# Editing a nanobody against a Tardiphaga immunity protein

The target is an Immunity protein 63 domain-containing protein from Tardiphaga.

Target sequence: MTPLEQVDHRIRVLAARIHAPEELLPGYRHVDSGRALIEHDGHFHYMFVERGERYDMRTTDDLDELMYWTFETITSAMAGTYELMHRNSNAGDIRRLRFAHQLALLGRLDPAWADRCRAGLDDILSRHPYVDGR

Starting nanobody: AVQLQASGGGFVQPGGSLRLSCAASGFTFSRYDMGWFRQAPGKEREFVSAIDFGGRLTYYADSVKGRFTISRDNSKNTVYLQMNSLRAEDTATYYCAAQRAFPSPDGPDVYWGQGTQVTVSS

Here is the predicted structure of the unmutated complex.
Amino acid sequence: MTPLEQVDHRIRVLAARIHAPEELLPGYRHVDSGRALIEHDGHFHYMFVERGERYDMRTTDDLDELMYWTFETITSAMAGTYELMHRNSNAGDIRRLRFAHQLALLGRLDPAWADRCRAGLDDILSRHPYVDGR
Amino acid sequence: AVQLQASGGGFVQPGGSLRLSCAASGFTFSRYDMGWFRQAPGKEREFVSAIDFGGRLTYYADSVKGRFTISRDNSKNTVYLQMNSLRAEDTATYYCAAQRAFPSPDGPDVYWGQGTQVTVSS
């Protein structure tokens, strides 16, 4: 298998564990705007494309790091739409449900990924604490 | 400064159609999920429809499935709601919202637009 074929196989195995929609998975050659792109030239490059422009490029040789970036992205998207669809008038800050769902999805894949994601979310909350009553 | 400007509301007879637009500025549109919510007088704001940041996944409240279609054009920083087969119960103020697909330490994850009124009446 080529490196990108191994990456795609791994992504599909993990995506199945959390029932991630195929539309959220990255592409490898050409992608529509807003989709993640993974390239390999001896190193893995993870980026987004908007109107033909590449942005937020990150580079790694570590497959676990690439998988974390990929599934942090996928689970964030899943959690955002989950919150939108399940929001009710009694919910506090909308980020409560969103963050909890993302952490649950990541925890089903790898508890260390959930811990890493939690640390990033805690940093966000230190600057933008929950605001209930919305 | 972030702005979400909803437009396209109006008066329409039952069975009619309207197309709402929400033009966005002040953030990287392709990194945000977009949604439509509505609020009738004396009622709580309720979810109508959402579309993911890449435009690939769409979601609908059961009450609007098959009648409403959400879409987005990332080149124009705009989200749309095509509303067909309108009913009196669709009468509400419609709000667009933006929600960051990936949390950021540098700012708020959620923005709301001003509403646009849709009135369905014979």

Every structure and outcome here is computed, and none has been measured in an experiment.

## 1. D52N, Q99A, A101P

For the binder carrying D52N, Q99A and A101P (numbered sequentially along the chain), predicted association is on par with the starting design. In CDR3, P101 keeps alanine's backbone hydrogen bonds to target S76 and R98, while A99 gives up glutamine's packing against target R98. In CDR2, N52 loses only a faint touch on target L24. The start remains the working design.

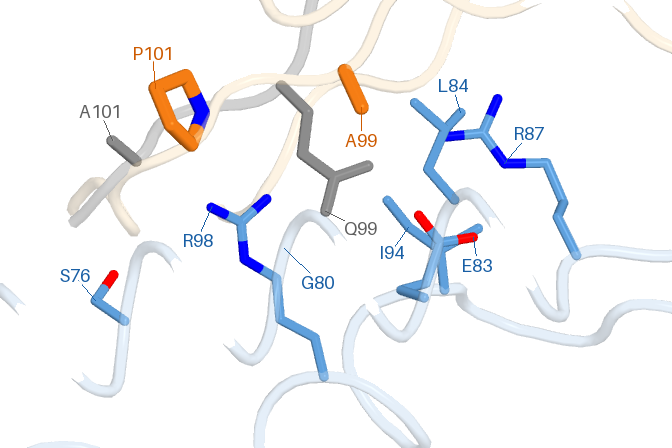
Q99A and A101P near target S76, E83, R87 and R98, with old side chains in gray, new ones in orange and target residues in blue. Dashes in these pictures mark polar contacts in a single prediction; the text follows the consensus of the predictions, so the two can differ.

## 2. R56E, L57R, Q99H

Following R56E, L57R and Q99H, the nanobody is predicted to bind more weakly. Binder R56 and L57 both lie against target E23 in the working design, so an acid at 56 may bring repulsion. The variant cannot be placed reliably on the target, leaving that idea unconfirmed.

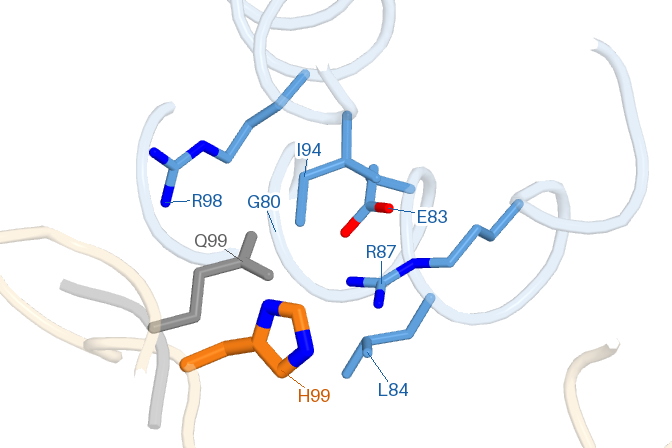
Q99H beside target E83, L84, R87 and R98.

## 3. G54H, R100Q, A101N, P103V

Here's the takeaway for G54H, R100Q, A101N and P103V: predicted binding holds steady. Binder positions 100 and 101 still bond to target R98 through their backbones, which may explain their tolerance. V103 loses proline's contact with target F99 and L121, while binder D106 gains a hydrogen bond to target H128. The edits are not kept.

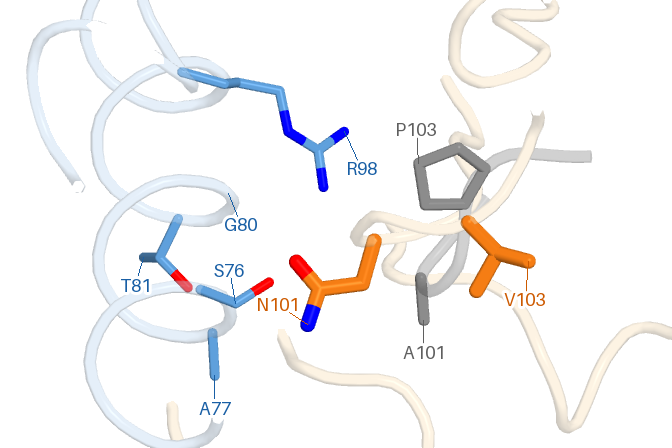
P103V and A101N with target S76, A77 and R98, the old binder overlaid on the new pose.

## 4. S30V, L57S, F102D, G107N

With S30V, L57S, F102D and G107N, the working design becomes a weaker predicted binder. No dependable pose emerges, but valine cannot reproduce the hydrogen bond from binder S30 to target E50. Aspartate also puts a charge where the ring of binder F102 rested on target T73 and S76. Either loss could contribute.

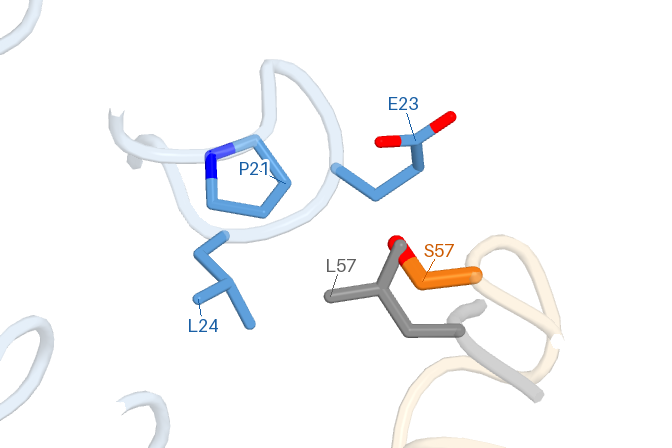
L57S beside target P21, E23 and L24.

## 5. R56S, Q99Y, F102H

R56S, Q99Y and F102H are expected to weaken binding. The original side chains lean on target E23, R98 and the T73/S76 patch, respectively. With both CDR2 and CDR3 altered and the new arrangement uncertain, no single edit can take the blame.

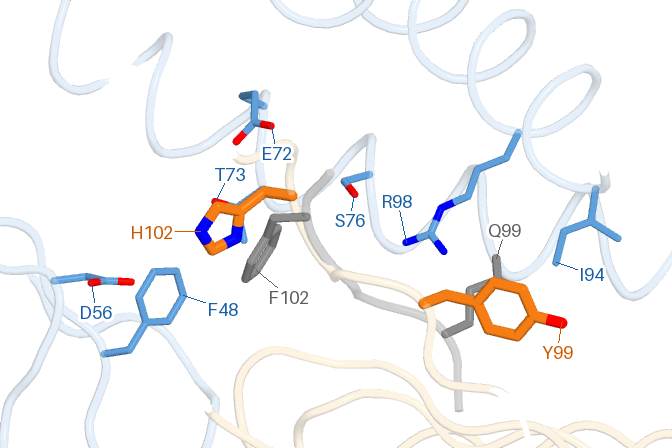
Q99Y and F102H with target T73, S76 and R98.

## 6. Q99A

The Q99A variant is predicted to bind the target better, and it becomes the working design. Glutamine lay against target R98, whereas alanine only grazes target E83, L84, R87 and R98. Other contacts disappear too, including binder R31 against target Y55, so the contacts don't explain the gain. A small residue may simply fit more easily against these helices.

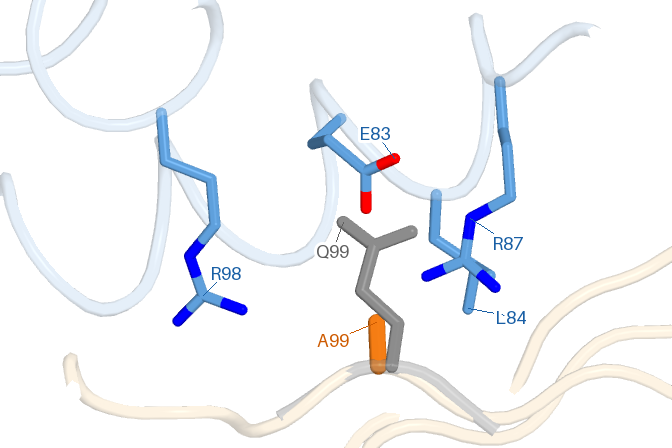
Q99A among target E83, L84, R87 and R98, the old binder overlaid on the new pose.

## 7. S30G, A101V, F102V, P103E

For the binder carrying S30G, A101V, F102V and P103E, computed association is disfavored relative to the working design. Its placement is unresolved. Binder F102 previously met target S76, and P103 met target F99, so shrinking the ring and setting an acid beside a hydrophobic residue are both plausible costs.

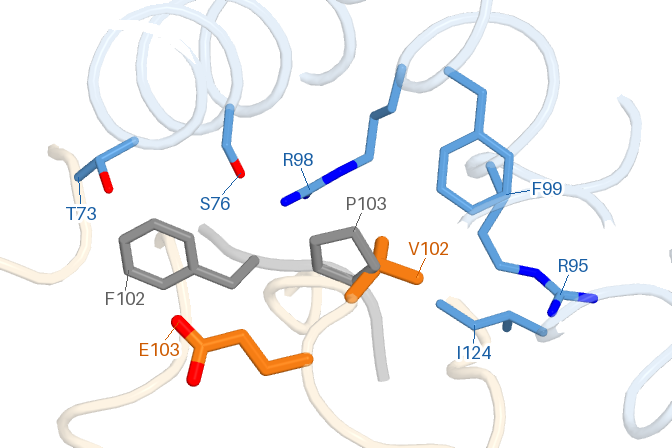
F102V and P103E with target T73, S76, R98 and F99.

## 8. D52N, F53P, V110F

Following D52N, F53P and V110F, the nanobody is predicted to bind more strongly, and all three edits join the working design. N52 makes only a glancing contact, and P53 gives up phenylalanine's packing against target G34. F110 keeps target R87 but loses I94, while binder R31 returns to target Y55. These exchanges reveal no clear source for the gain.

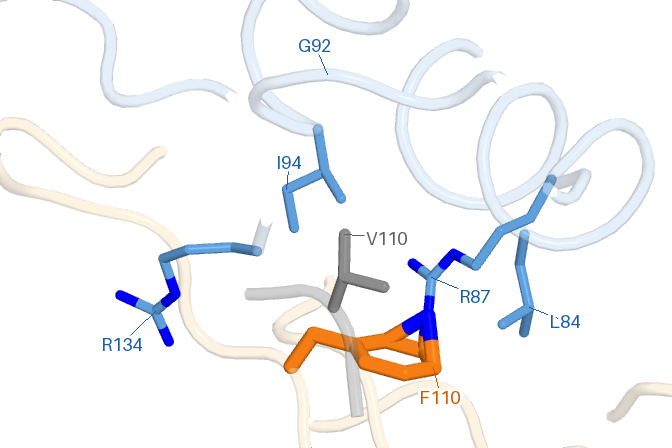
V110F near target L84, R87 and I94.

## 9. R56F, P103A, D106L, G107D

The takeaway for R56F, P103A, D106L and G107D is that predicted binding deteriorates sharply. In the working design, binder R56 forms a salt bridge with target D32, and binder D106 hydrogen-bonds to target H128. Hydrophobic side chains can supply neither interaction, a possible explanation in the absence of a trustworthy pose.

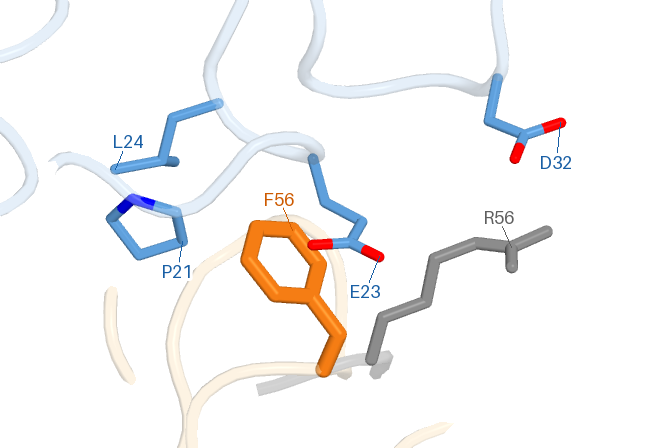
R56F near target E23 and D32.

## 10. N52V, L57V, Y59N, P108L

As a variant of the working design, the combination of N52V, L57V, Y59N and P108L is a far weaker predicted binder. Binder L57 had covered target P21, E23 and L24, and Y59 had covered target T81 and M85. Shorter side chains probably leave gaps there, though the new geometry is too uncertain to tell.

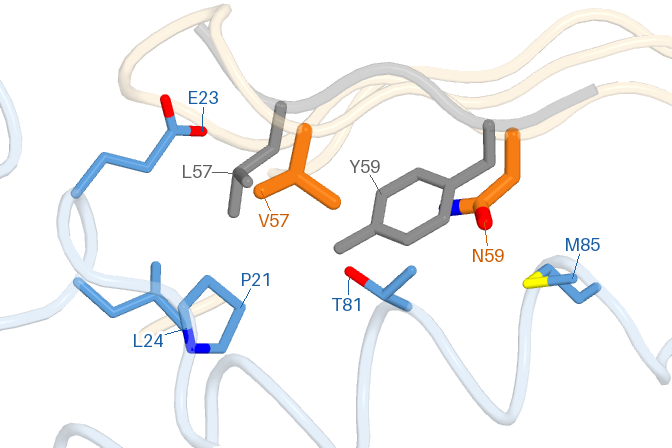
L57V and Y59N with target P21, E23, L24, T81 and M85.

## 11. D33N, R56G, A101P

D33N, R56G and A101P are expected to weaken binding greatly. G56 loses arginine's salt bridge to target D32 and most of its contact with target E23. In CDR1, N33 only brushes target T81, where aspartate made a hydrogen bond. P101 stays as loosely engaged as alanine was, so nothing obvious offsets the losses.

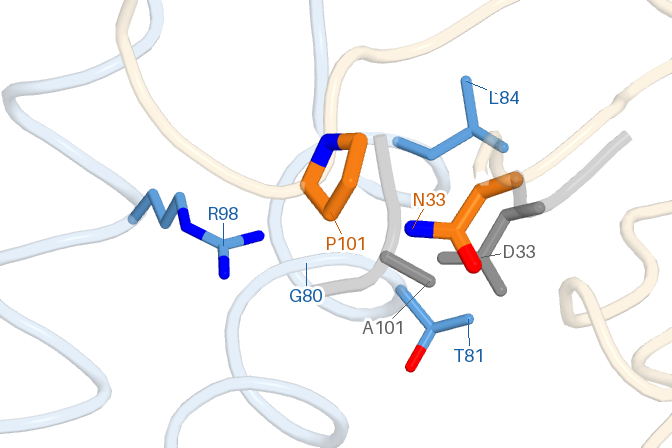
D33N and A101P with target G80, T81, L84 and R98.

## 12. D33N, L57G, A101P, F110V

The variant with D33N, L57G, A101P and F110V is predicted to bind far better, and it becomes the working design.

Binder N33 now settles against target G80 and T81, hydrogen-bonding to T81 and the backbone of target A77. G57 trades leucine's packing for a backbone hydrogen bond to target E23, and P101 makes one to target S76. The restored V110 meets target L84 as well as R87. Binder S30 also gains a bond to the backbone of target G34, although R56 loses its salt bridge.

Variant 11 shares D33N and A101P, so those edits don't guarantee a gain. The difference lies in keeping R56 and adding L57G and F110V. A flexible glycine at 57 may let CDR2 turn its backbone toward the carboxylate of target E23, but that edit is not isolated.

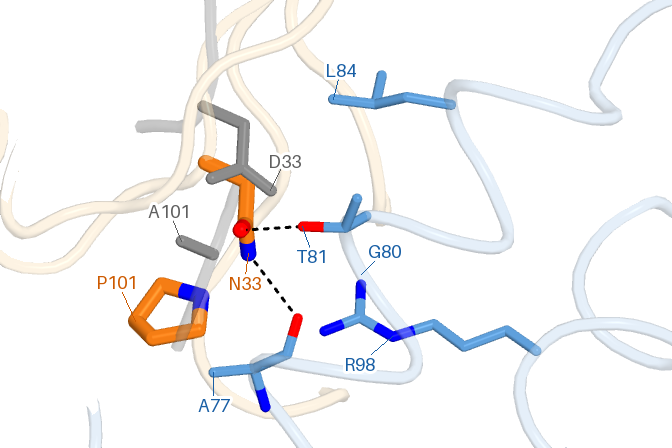
D33N and A101P with target A77, G80, T81 and R98.

## 13. R31K, R56K, G57E, Y59H

For the binder carrying R31K, R56K, G57E and Y59H, predicted association is strongly disfavored, and no reliable complex emerges. G57E puts an acid where the binder backbone bonded to target E23, inviting repulsion. The lysines preserve charge but may not reproduce the fit of binder R31 against target G34 and F48, or of R56 against target E23.

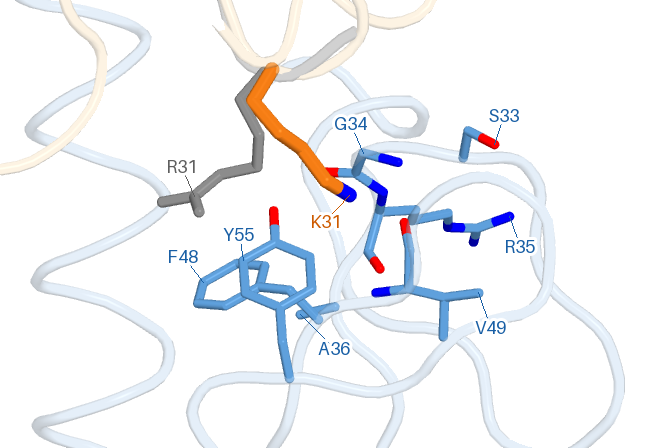
R31K near target G34, F48 and Y55, the variant overlaid on the earlier design's pose.

## 14. S30H

Following S30H alone, the nanobody is predicted to bind much more weakly. This CDR1 serine sits against target S33 and hydrogen-bonds to target E50 and the G34 backbone. The variant has no convincing pose, but a bulky ring probably cannot fit where the small hydroxyl does.

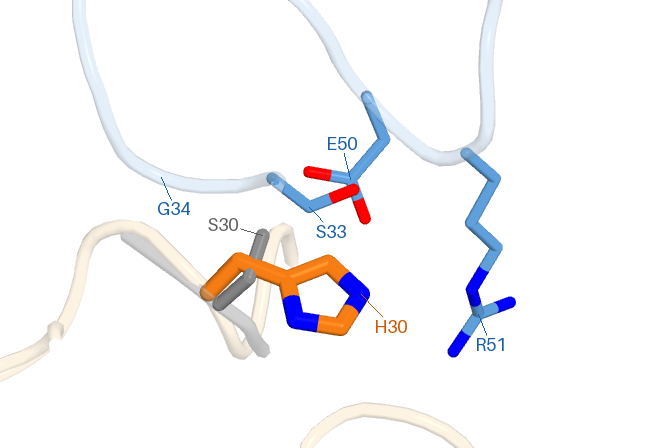
S30H beside target S33, G34, E50 and R51.

## 15. A50L, P103H, P105R

Here's the takeaway for A50L, P103H and P105R: modelled binding deteriorates badly. The two CDR3 prolines had rested on target F99, L121, I124 and R127. Now the pose shifts, leaving H103 without a steady partner and R105 over at target Y55. Binder position 50 slides from target L84 to M85, and S30 loses its bond to target G34. The larger side chains may not fit the earlier arrangement.

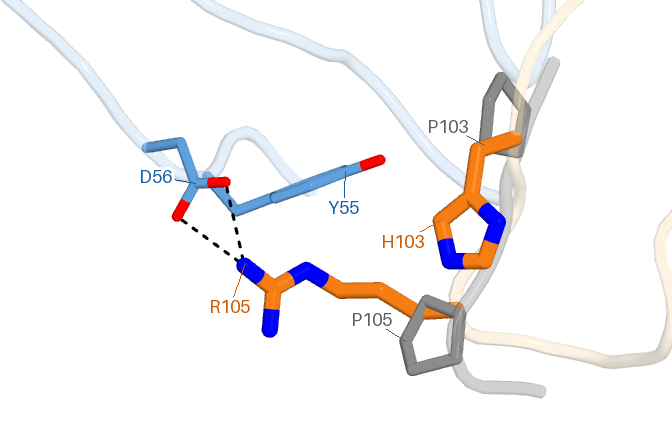
P105R and P103H with target Y55 and D56, the old binder overlaid on the new pose.

## 16. N33D, N52L, A99V, F102Y

With N33D, N52L, A99V and F102Y, the working design becomes a far weaker predicted binder. D33 keeps a hydrogen bond to target T81 but loses the one to the A77 backbone, whose carbonyl needs a donor that aspartate lacks. L52 cannot make asparagine's bonds to target E23 and T81. V99 and Y102 retain most of the old packing, which suggests that the polar losses matter more.

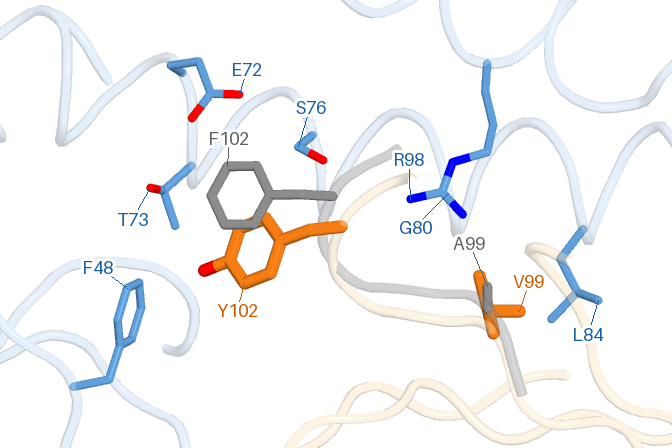
F102Y and A99V with target F48, T73, S76, G80 and L84.

## 17. R31V, Y59M, D109H

R31V, Y59M and D109H are expected to weaken binding substantially. Replacing binder D109 removes an acid close to target E83, which might seem helpful. However, D109 also rests on target R95, and the other edits replace side chains lying against target G34, F48, T81 and M85. Without a credible pose, these effects can't be separated.

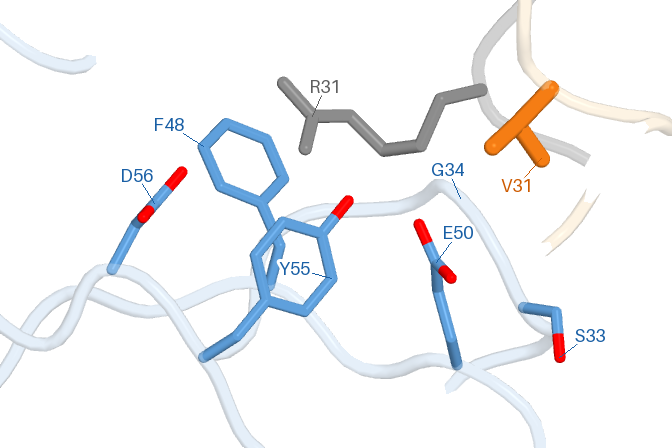
R31V near target G34, F48 and Y55.

## 18. A99H, F102L, P103V

The variant with A99H, F102L and P103V is predicted to bind far worse. H99 adds hydrogen bonds to target E83 and R98, and V103 still reaches target F99. But L102 only skims the helix that phenylalanine covered, and binder N33 and G54 lose their bonds to target T81 and E23. Added bulk at 99 may buy local contacts while unsettling the other loops.

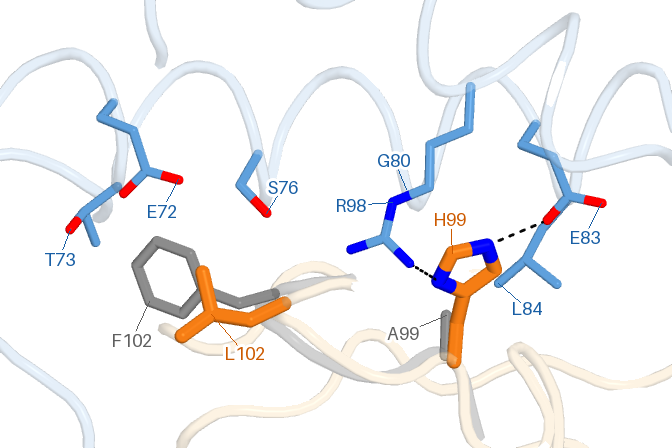
A99H and F102L with target E72, S76, E83 and R98.

## The final design and what the target favors

The best design is variant 12, predicted to bind far better than the start. It carries D33N, D52N, F53P, L57G, Q99A and A101P.

Final sequence: AVQLQASGGGFVQPGGSLRLSCAASGFTFSRYNMGWFRQAPGKEREFVSAINPGGRGTYYADSVKGRFTISRDNSKNTVYLQMNSLRAEDTATYYCAAARPFPSPDGPDVYWGQGTQVTVSS

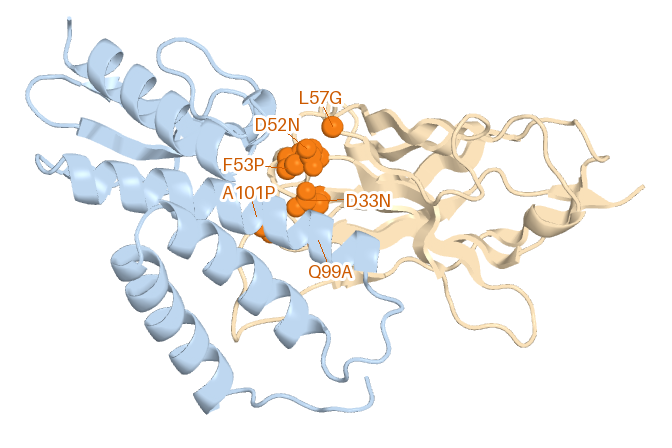
The final complex, with the target in pale blue, the binder in pale orange and side chains that differ from the start as orange spheres.

Along the target helix from E72 to M85, the predictions favor an amide at binder position 33, alanine at 99, and the aromatic rings of Y59 and F102. Q99A is the only gain traced to a single edit. Binder F37, F47, A50 and V110 add hydrophobic cover around target L84.

At target E23, the favored arrangement is a CDR2 that offers hydrogen bonds from N52 and the backbone of residues 54 to 57, with glycine at 57 and arginine kept at 56. In CDR1, the predictions favor a small, polar S30, with R31 against target F48. In CDR3, positions 100 and 101 bond through their backbones to target R98 and S76, while compact prolines at 103 and 105 meet target F99, L121 and I124.

The predictions argue against bulk at binder positions 30 and 99, acids facing target E23, and charges in place of P103 or P105. Every variant that replaces R56, Y59 or F102 also fares worse. Apart from S30H, these warnings come from combined edits, so each position's share remains an inference.